Side-chain replacements in a nanobody designed against a bacterial DUF3764 domain-containing protein

Target, a bacterial DUF3764 domain-containing protein: MTETTVLDFRLSNSFEEYRDHMNAPEQQAMFAQMGVSTFYIGVCKDDPTRATVMFQGPENVLHDVFINPETKPVVEASGHVYDGTVITRWLA

Starting nanobody, numbered sequentially along the chain: EVQLVESGGGVVQPGGSLRLSCVASRIDFSESAMAWYRQTPGNQRDWLATIFVDGRTLYADSVKGRFTVSRDNAKNTVYLQMNSLRPEDTALYYCRDARTGYWGQGTLVTVSS

Modelled complex:
């Protein structure tokens, strides 16, 4: 079953730096190993320090990795502020 | 079609060790992160560990320091070394191909005196 994971978070870098990091071949290769793809990356129009990313992949795969505290440095290398991230999960 | 076959489950006393194996077929094993989960009756499957192609690993807090995941890409096999086993580790253990989401059938681990 396919799961959509939506993250709403703060940026410590510019949105362009975040987007470029997410689109980098190395990052896309890690997502591909998990069967995960990004289908939306956006910045809040009224607050350029807030962003949203939406992933599709197998059920639980991204979520289980993301909530592990050991991923915080990896996540924050993108400019995604790990603490305070709001996560919602959707099934189709 | 992906096939994942777990083995190595059994009955062990508290404090004991077991090594689980999972042999994968019909997948690009060298392109997939592999994961271990476990399930107790009436509960959802709990994620335990993930191992990436390059050998990086992530663990759930409940097993960190006691369980070690490893992989042998030449044999299409992922392992779970379980040490310092406790009665609450009793469960059906599943291997999962993270890229496709496909599950194995599971191998039973019972920790009791």
């Amino acid at each position: 079953m396919t799961e959509t994971t939506v993250l709403d978070f703060r940026l410590s870098n510019s949105f362009e730096e975040y987007r470029d990091h997410m689109n980098a071949p190395e990052q896309q290769a890690m997502f591909a190993q998990m069967g995960v793809s990004t289908f939306y990356i956006g910045v809040c129009k009224d607050d350029p320090t807030r962003a949203t990313v939406m992933f599709q992949g197998p059920e639980n795969v991204l979520h289980d990795v993301f909530i592990n505290p050991e991923t915080k440095p990896v996540v924050e290398a993108s400019g995604h502020v790990y603490d305070g991230t709001v996560i919602t999960r959707w099934l189709a | 079609e992906v096939q994942l076959v777990e083995s190595g489950g059994g009955v062990v006393q508290p404090g004991g060790s077991l090594r689980l194996s999972c042999v994968a077929s019909r997948i690009d094993f060298s392109e997939s992160a592999m994961a271990w989960y476990r399930q107790t009756p009436g509960n959802q499957r709990d994620w335990l560990a993930t191992i990436f192609v390059d050998g990086r690993t992530l663990y759930a807090d409940s097993v960190k320091g006691r369980f070690t995941v490893s992989r042998d890409n030449a044999k299409n096999t992922v392992y779970l070394q379980m040490n310092s086993l406790r009665p609450e580790d009793t469960a059906l253990y599943y291997c999962r191909d993270a890229r496709t989401g496909y599950w194995g059938q599971g191998t039973l681990v019972t920790v009791s005196s």

All structures and all gains or losses in binding were computed, and none was checked by experiment.

(1) The first mutant carried V53I/L58G in CDR2. V53 had lain against target Q33 and formed a backbone hydrogen bond with it, while L58 had contacted target V65, E70 and T71. The pair ranked worse than the starting design. No reliable pose emerged, possibly because glycine removed the leucine's packing and loosened the strand, although the two replacements were not separated.

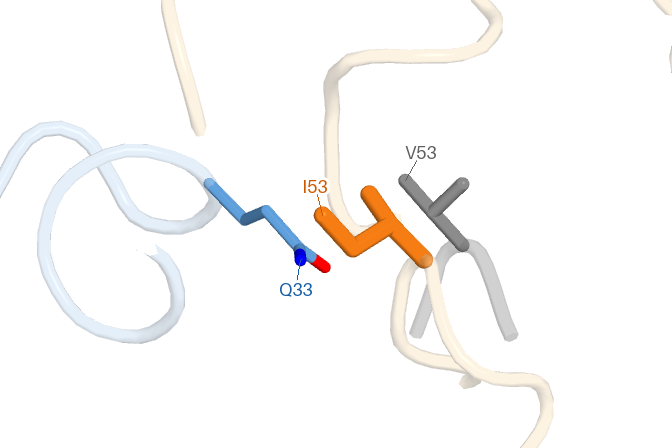
V53I near target Q33, overlaid on the earlier pose, with the old side chain gray, the new one orange and target residues blue. Here and below, any dashes link polar atoms that lie close in one sampled model; the discussion ignores those that don't recur across predictions.

(2) T57K/T100L changed two peripheral residues: T57 in CDR2 had grazed target E70, and T100 in CDR3 had grazed target P58. The combination was computed to be unfavorable. The nanobody could not be placed with confidence, which such marginal contacts did not explain.

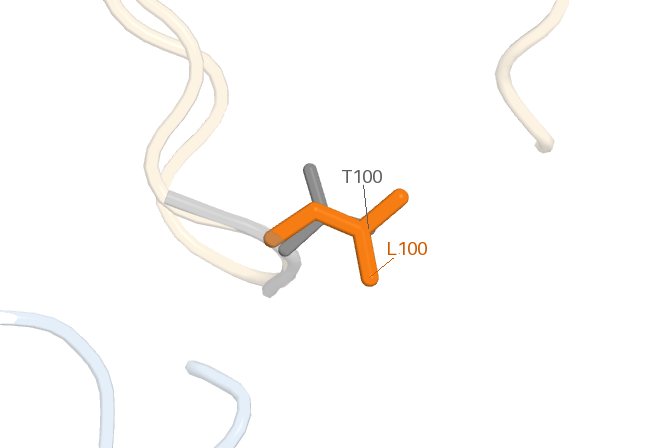
T100L, with no target residue near enough to draw.

(3) G101L replaced a CDR3 glycine that had only brushed target P58. It was predicted to weaken binding. The pose became uncertain, perhaps because the loop needed the small size or backbone freedom of glycine.

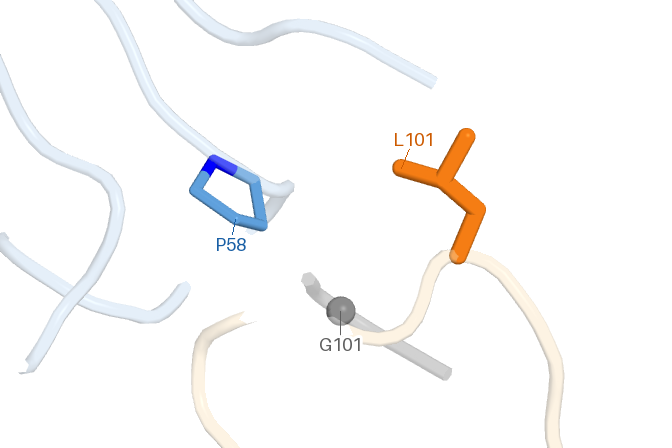
G101L and target P58, overlaid on the earlier pose.

(4) R99L altered a CDR3 arginine that had rested against target Q33 and G35, with a main-chain hydrogen bond to Q33. The replacement was predicted to be harmful. No dependable complex was obtained; a branched hydrocarbon probably suited this polar patch less well than a long, flexible hydrogen-bond donor.

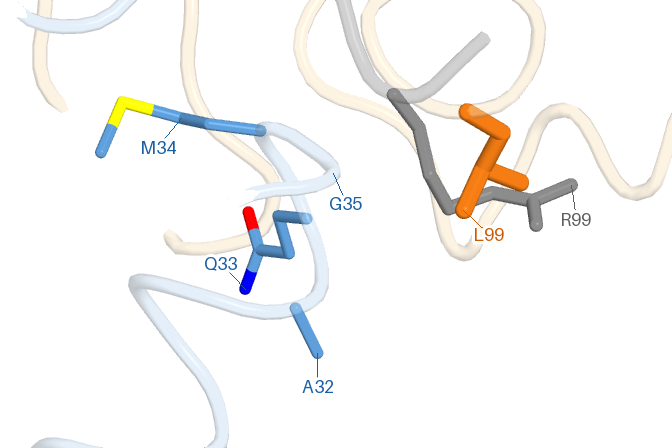
R99L with target A32, Q33, M34 and G35, overlaid on the earlier pose.

(5) A33P/R99Y changed binder A33 in CDR1 and R99 in CDR3, both of which had contacted target Q33 and bonded to it backbone to backbone. The mutant ranked worse. Its placement was unresolved. Proline lacks an amide hydrogen and may have disrupted the backbone pairing, but the tyrosine could also have been responsible.

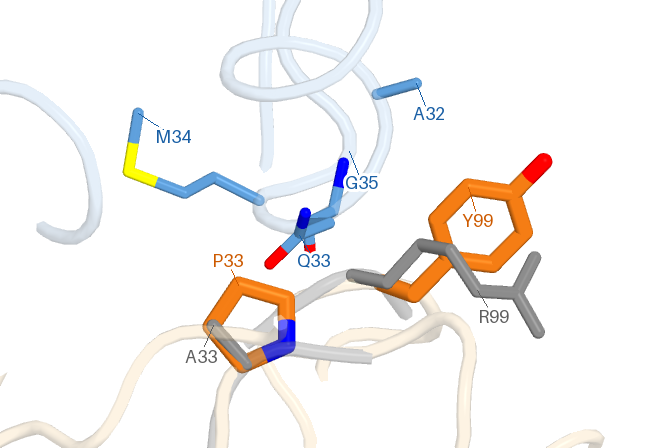
A33P/R99Y with target A32, Q33, M34 and G35, overlaid on the earlier pose.

(6) A33L enlarged the same binder alanine, which had sat directly against target Q33. This was computed to be unfavorable. The complex was again poorly defined, suggesting that the close approach of the two backbones left little room for a larger side chain.

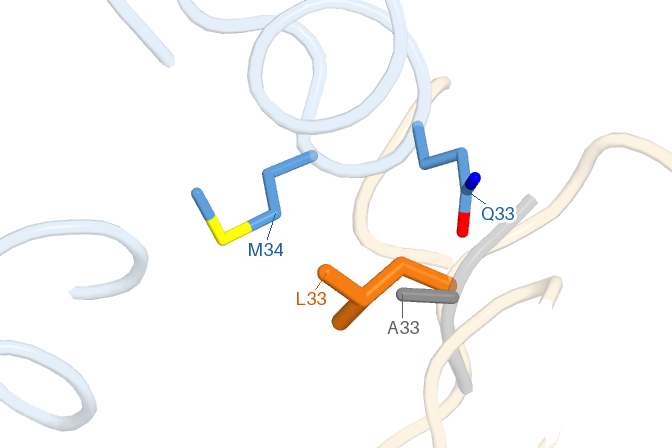
A33L with target Q33 and M34, overlaid on the earlier pose.

(7) E31T removed a negative charge from CDR1, where E31 had made glancing contact with target A32 and Q33. Binding was predicted to weaken. No trustworthy pose was found, and the old contacts offered no clear reason.

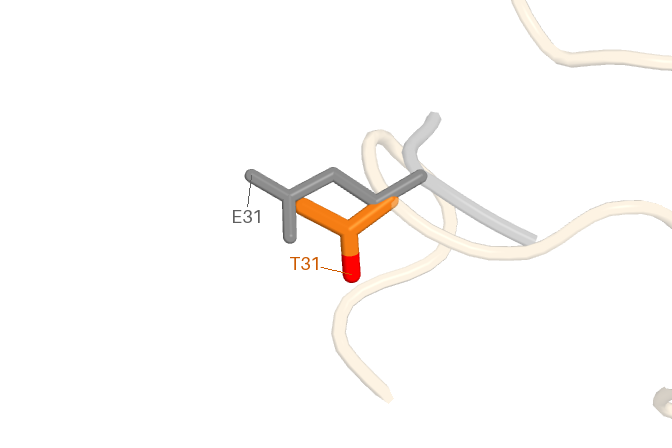
E31T, with no target residue within drawing distance.

(8) T100N exchanged one small polar CDR3 residue for another, where threonine had scarcely reached target P58. It ranked worse, so the starting sequence remained the working design. The binding mode was uncertain, and the contacts left the loss unexplained.

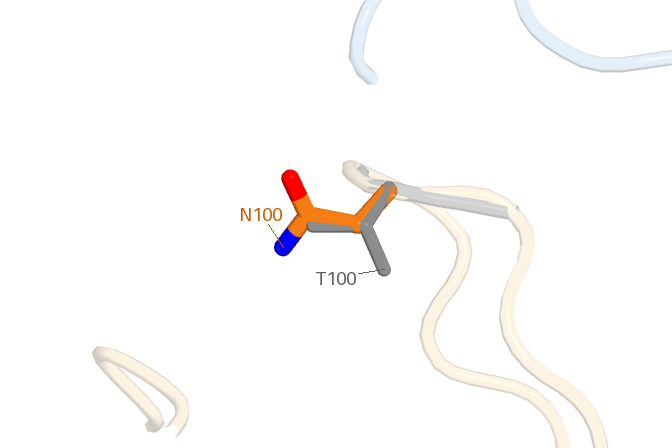
T100N, with no target residue close enough to show.

(9) S32H placed an imidazole ring in CDR1, where serine had lightly touched target Q33. The mutant ranked far better and became the working design. H32 itself still only grazed Q33, but binder F52 gained packing against target V65, and binder R99 gained a hydrogen bond to the backbone of target A32. The benefit therefore seemed indirect, perhaps arising from better positioning of the neighboring loops.

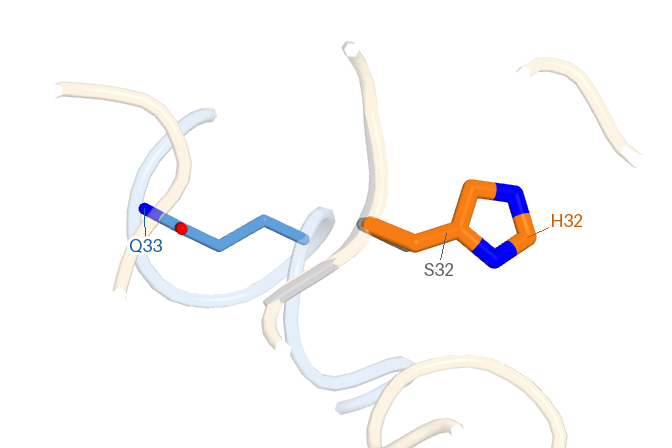
S32H beside target Q33.

(10) R56Y/Y59M altered CDR2, where R56 now only brushed target M30 and Y59 formed a backbone hydrogen bond to target N68. The pair was predicted to be helpful and was carried forward. Y56 lightly touched target M30 and V74, and M59 kept the bond. Binder A98 gained contact with target M34, although binder F52 and L58 lost target V65, and binder D61 approached the like-charged target E70. An aromatic ring may have suited the nonpolar M30 and V74 better than arginine, but neither replacement was tested alone.

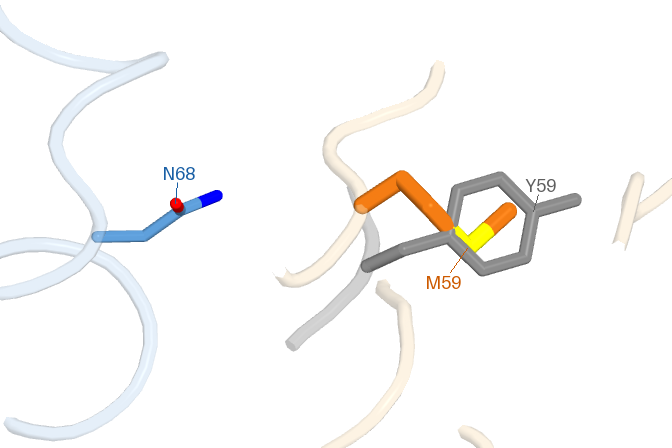
Y59M beside target N68.

(11) Y56W enlarged the CDR2 ring that had just reached target M30 and V74. It was predicted to strengthen binding and joined the working design. W56 packed against both residues, probably because the broader indole spanned this hydrophobic patch more fully. Binder L58 regained target V65 and binder D61 no longer lay close to target E70, while binder A98 lost target M34.

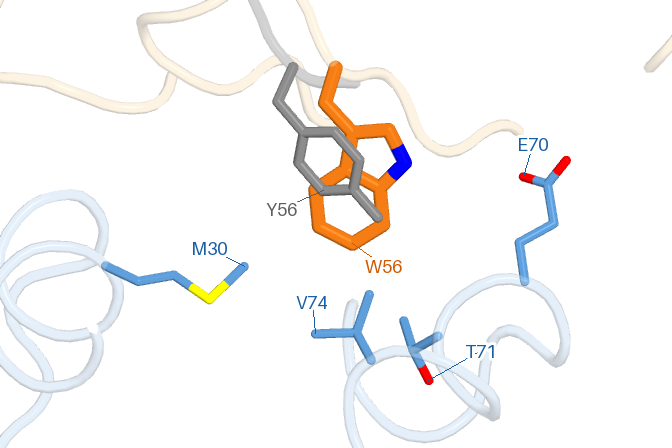
Y56W with target M30, E70, T71 and V74.

(12) V53I, now alone, lengthened the CDR2 valine that had packed against and hydrogen-bonded to target Q33. It was predicted to be harmless but no improvement, and was not kept. I53 preserved both interactions, as expected of a similar side chain, while binder R99 lost its main-chain bond to Q33 at no evident cost. This pointed toward L58G as the problem in mutant 1, though the surrounding sequence had since changed.

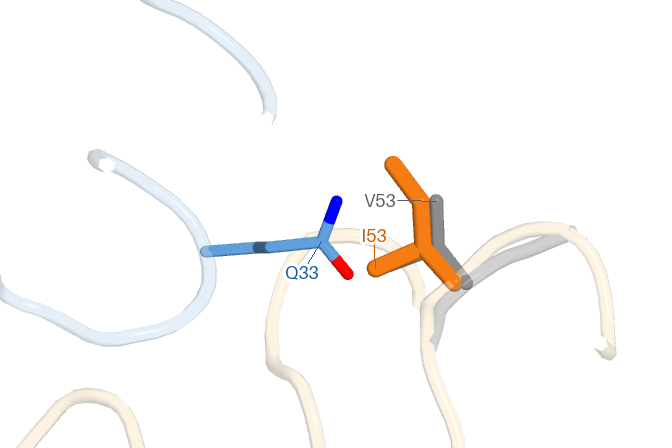
V53I beside target Q33.

(13) R99F replaced the CDR3 arginine, which had contacted target A32 and Q33 and hydrogen-bonded to the backbone of each. The change was computed to be unfavorable. F99 lay against target A32, Q33 and G35, and binder A98 reached target M34, but both hydrogen bonds disappeared. As with leucine earlier, a nonpolar side chain apparently could not stand in for arginine beside exposed backbone groups.

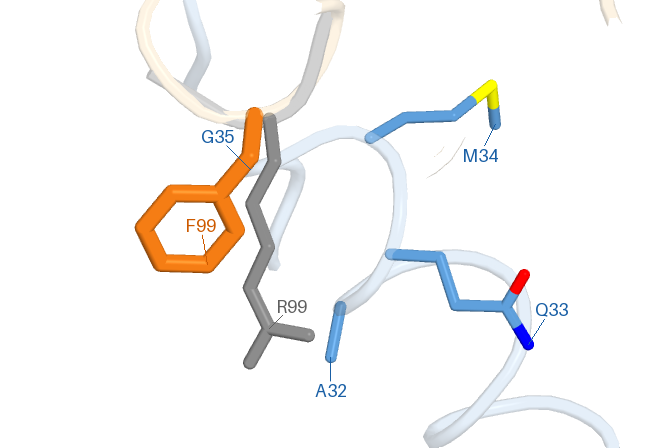
R99F with target A32, Q33, M34 and G35.

(14) A98Q/T100E introduced longer polar side chains into CDR3, where A98 had contacted target V61 and T100 had skimmed target P58. The mutant ranked worse than the working design. Both contacts persisted, and binder R99 lost its main-chain bond to target Q33, a loss tolerated in mutant 12. An amide beside the nonpolar V61, or added negative charge against an acidic target, may have mattered more.

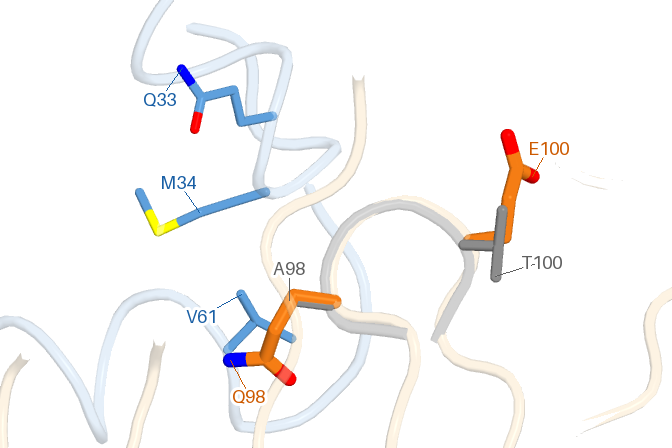
A98Q/T100E with target Q33, M34 and V61.

(15) G101Y put a large ring on the CDR3 glycine at the edge of target P58. It was predicted to weaken binding greatly. Y101 nevertheless packed against target M1, T2 and P58 and hydrogen-bonded to M1 and T2, while binder R99 gained target M34 and lost its main-chain bond to Q33. Contacts with a probably mobile chain terminus may have been worth little and, as G101L suggested, the loop may have depended on glycine.

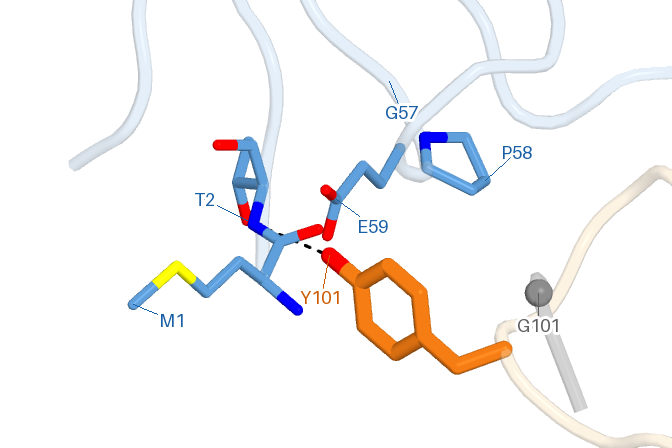
G101Y with target M1, T2, G57, P58 and E59.

(16) H32G/A98V removed the CDR1 histidine that had grazed target Q33 and enlarged the CDR3 alanine lying against target V61. The pair was computed to be strongly unfavorable. G32 still brushed Q33, V98 kept V61, and both V98 and binder R99 reached target M34. However, R99 lost its packing and hydrogen bond with target A32, and binder T50 lost target V65. That bond had arrived with S32H, consistent with a supporting role for histidine, although a cost from valine could not be excluded.

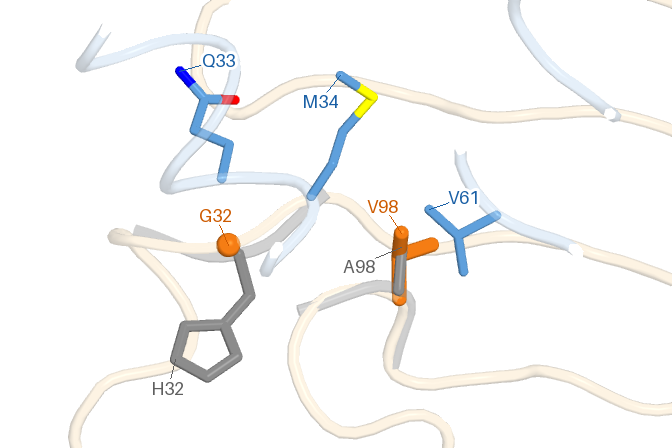
H32G/A98V with target Q33, M34 and V61.

(17) M59W changed the CDR2 residue that had formed a backbone hydrogen bond with target N68. The replacement was predicted to be harmful. W59 retained that bond and added nothing, so the contacts did not account for the result.

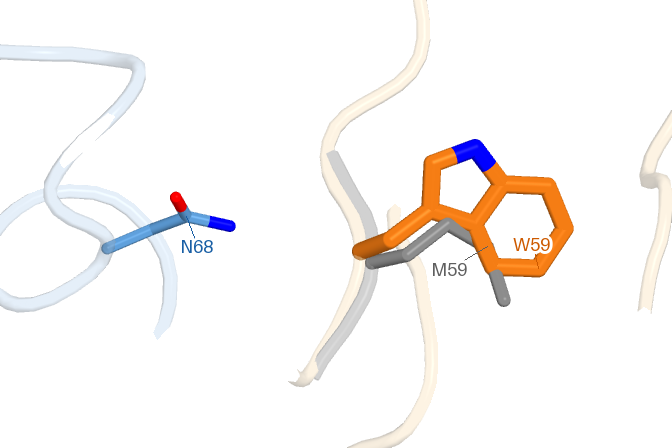
M59W beside target N68.

(18) F52I/G101V altered CDR2 and CDR3 together. F52 had nestled among target M30, Q33, M34 and V65, whereas G101 had hardly met target P58. The mutant ranked far worse. It could not be positioned reliably, plausibly because isoleucine filled the hydrophobic patch poorly, valine constrained the loop, or both.

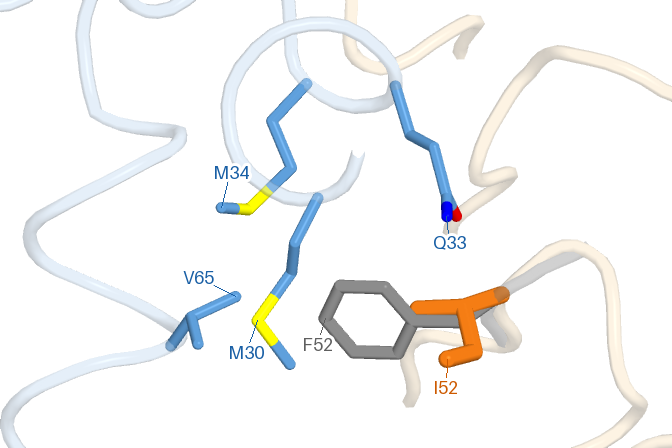
F52I with target M30, Q33, M34 and V65, overlaid on the earlier pose.

The best design was mutant 11, which carried S32H/R56W/Y59M relative to the start. It ranked far better than the starting nanobody, and its interface was predicted with confidence.

Final sequence: EVQLVESGGGVVQPGGSLRLSCVASRIDFSEHAMAWYRQTPGNQRDWLATIFVDGWTLMADSVKGRFTVSRDNAKNTVYLQMNSLRPEDTALYYCRDARTGYWGQGTLVTVSS

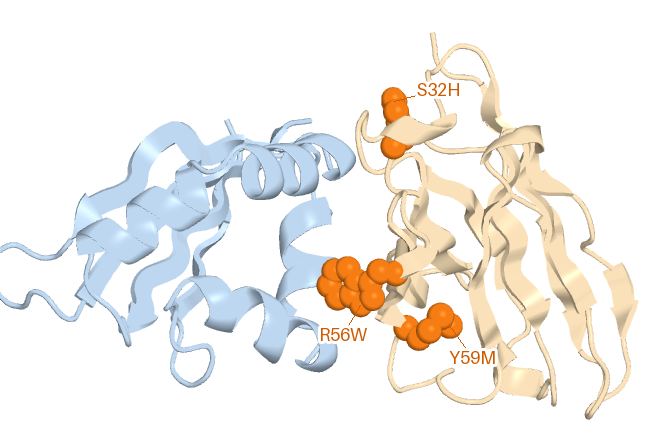
The final complex, with the target pale blue, the binder pale orange and side chains that differ from the start as orange spheres.

Overall, the predictions favored a binder that covered the target's nonpolar helical surface with large hydrophobic CDR2 side chains: F52 on target M30, M34 and V65, W56 on M30 and V74, and L58 on V65, E70 and T71. Smaller binder residues, T50 and A98, met target V65 and V61, respectively. Target Q33 was held through backbone hydrogen bonds by a small A33, an aliphatic residue at 53 (valine or isoleucine) and R99, which also bonded to target A32. Histidine was strongly favored at binder position 32 despite little direct contact.

Binder M59 supplied a backbone bond to target N68. Four unvaried binder residues completed the modelled interface: Y37 bonded to target D64, W47 lay against D64 and N68, K64 formed a salt bridge with E70, and R96 bonded to the E59 backbone. The predictions argued against added bulk at binder positions 33 and 101, hydrophobic substitutes for R99, tryptophan at 59, and the replacements tried at E31 and T100. Shrinking F52 or L58 and enlarging A98 also appeared best avoided, although that evidence came only from paired replacements.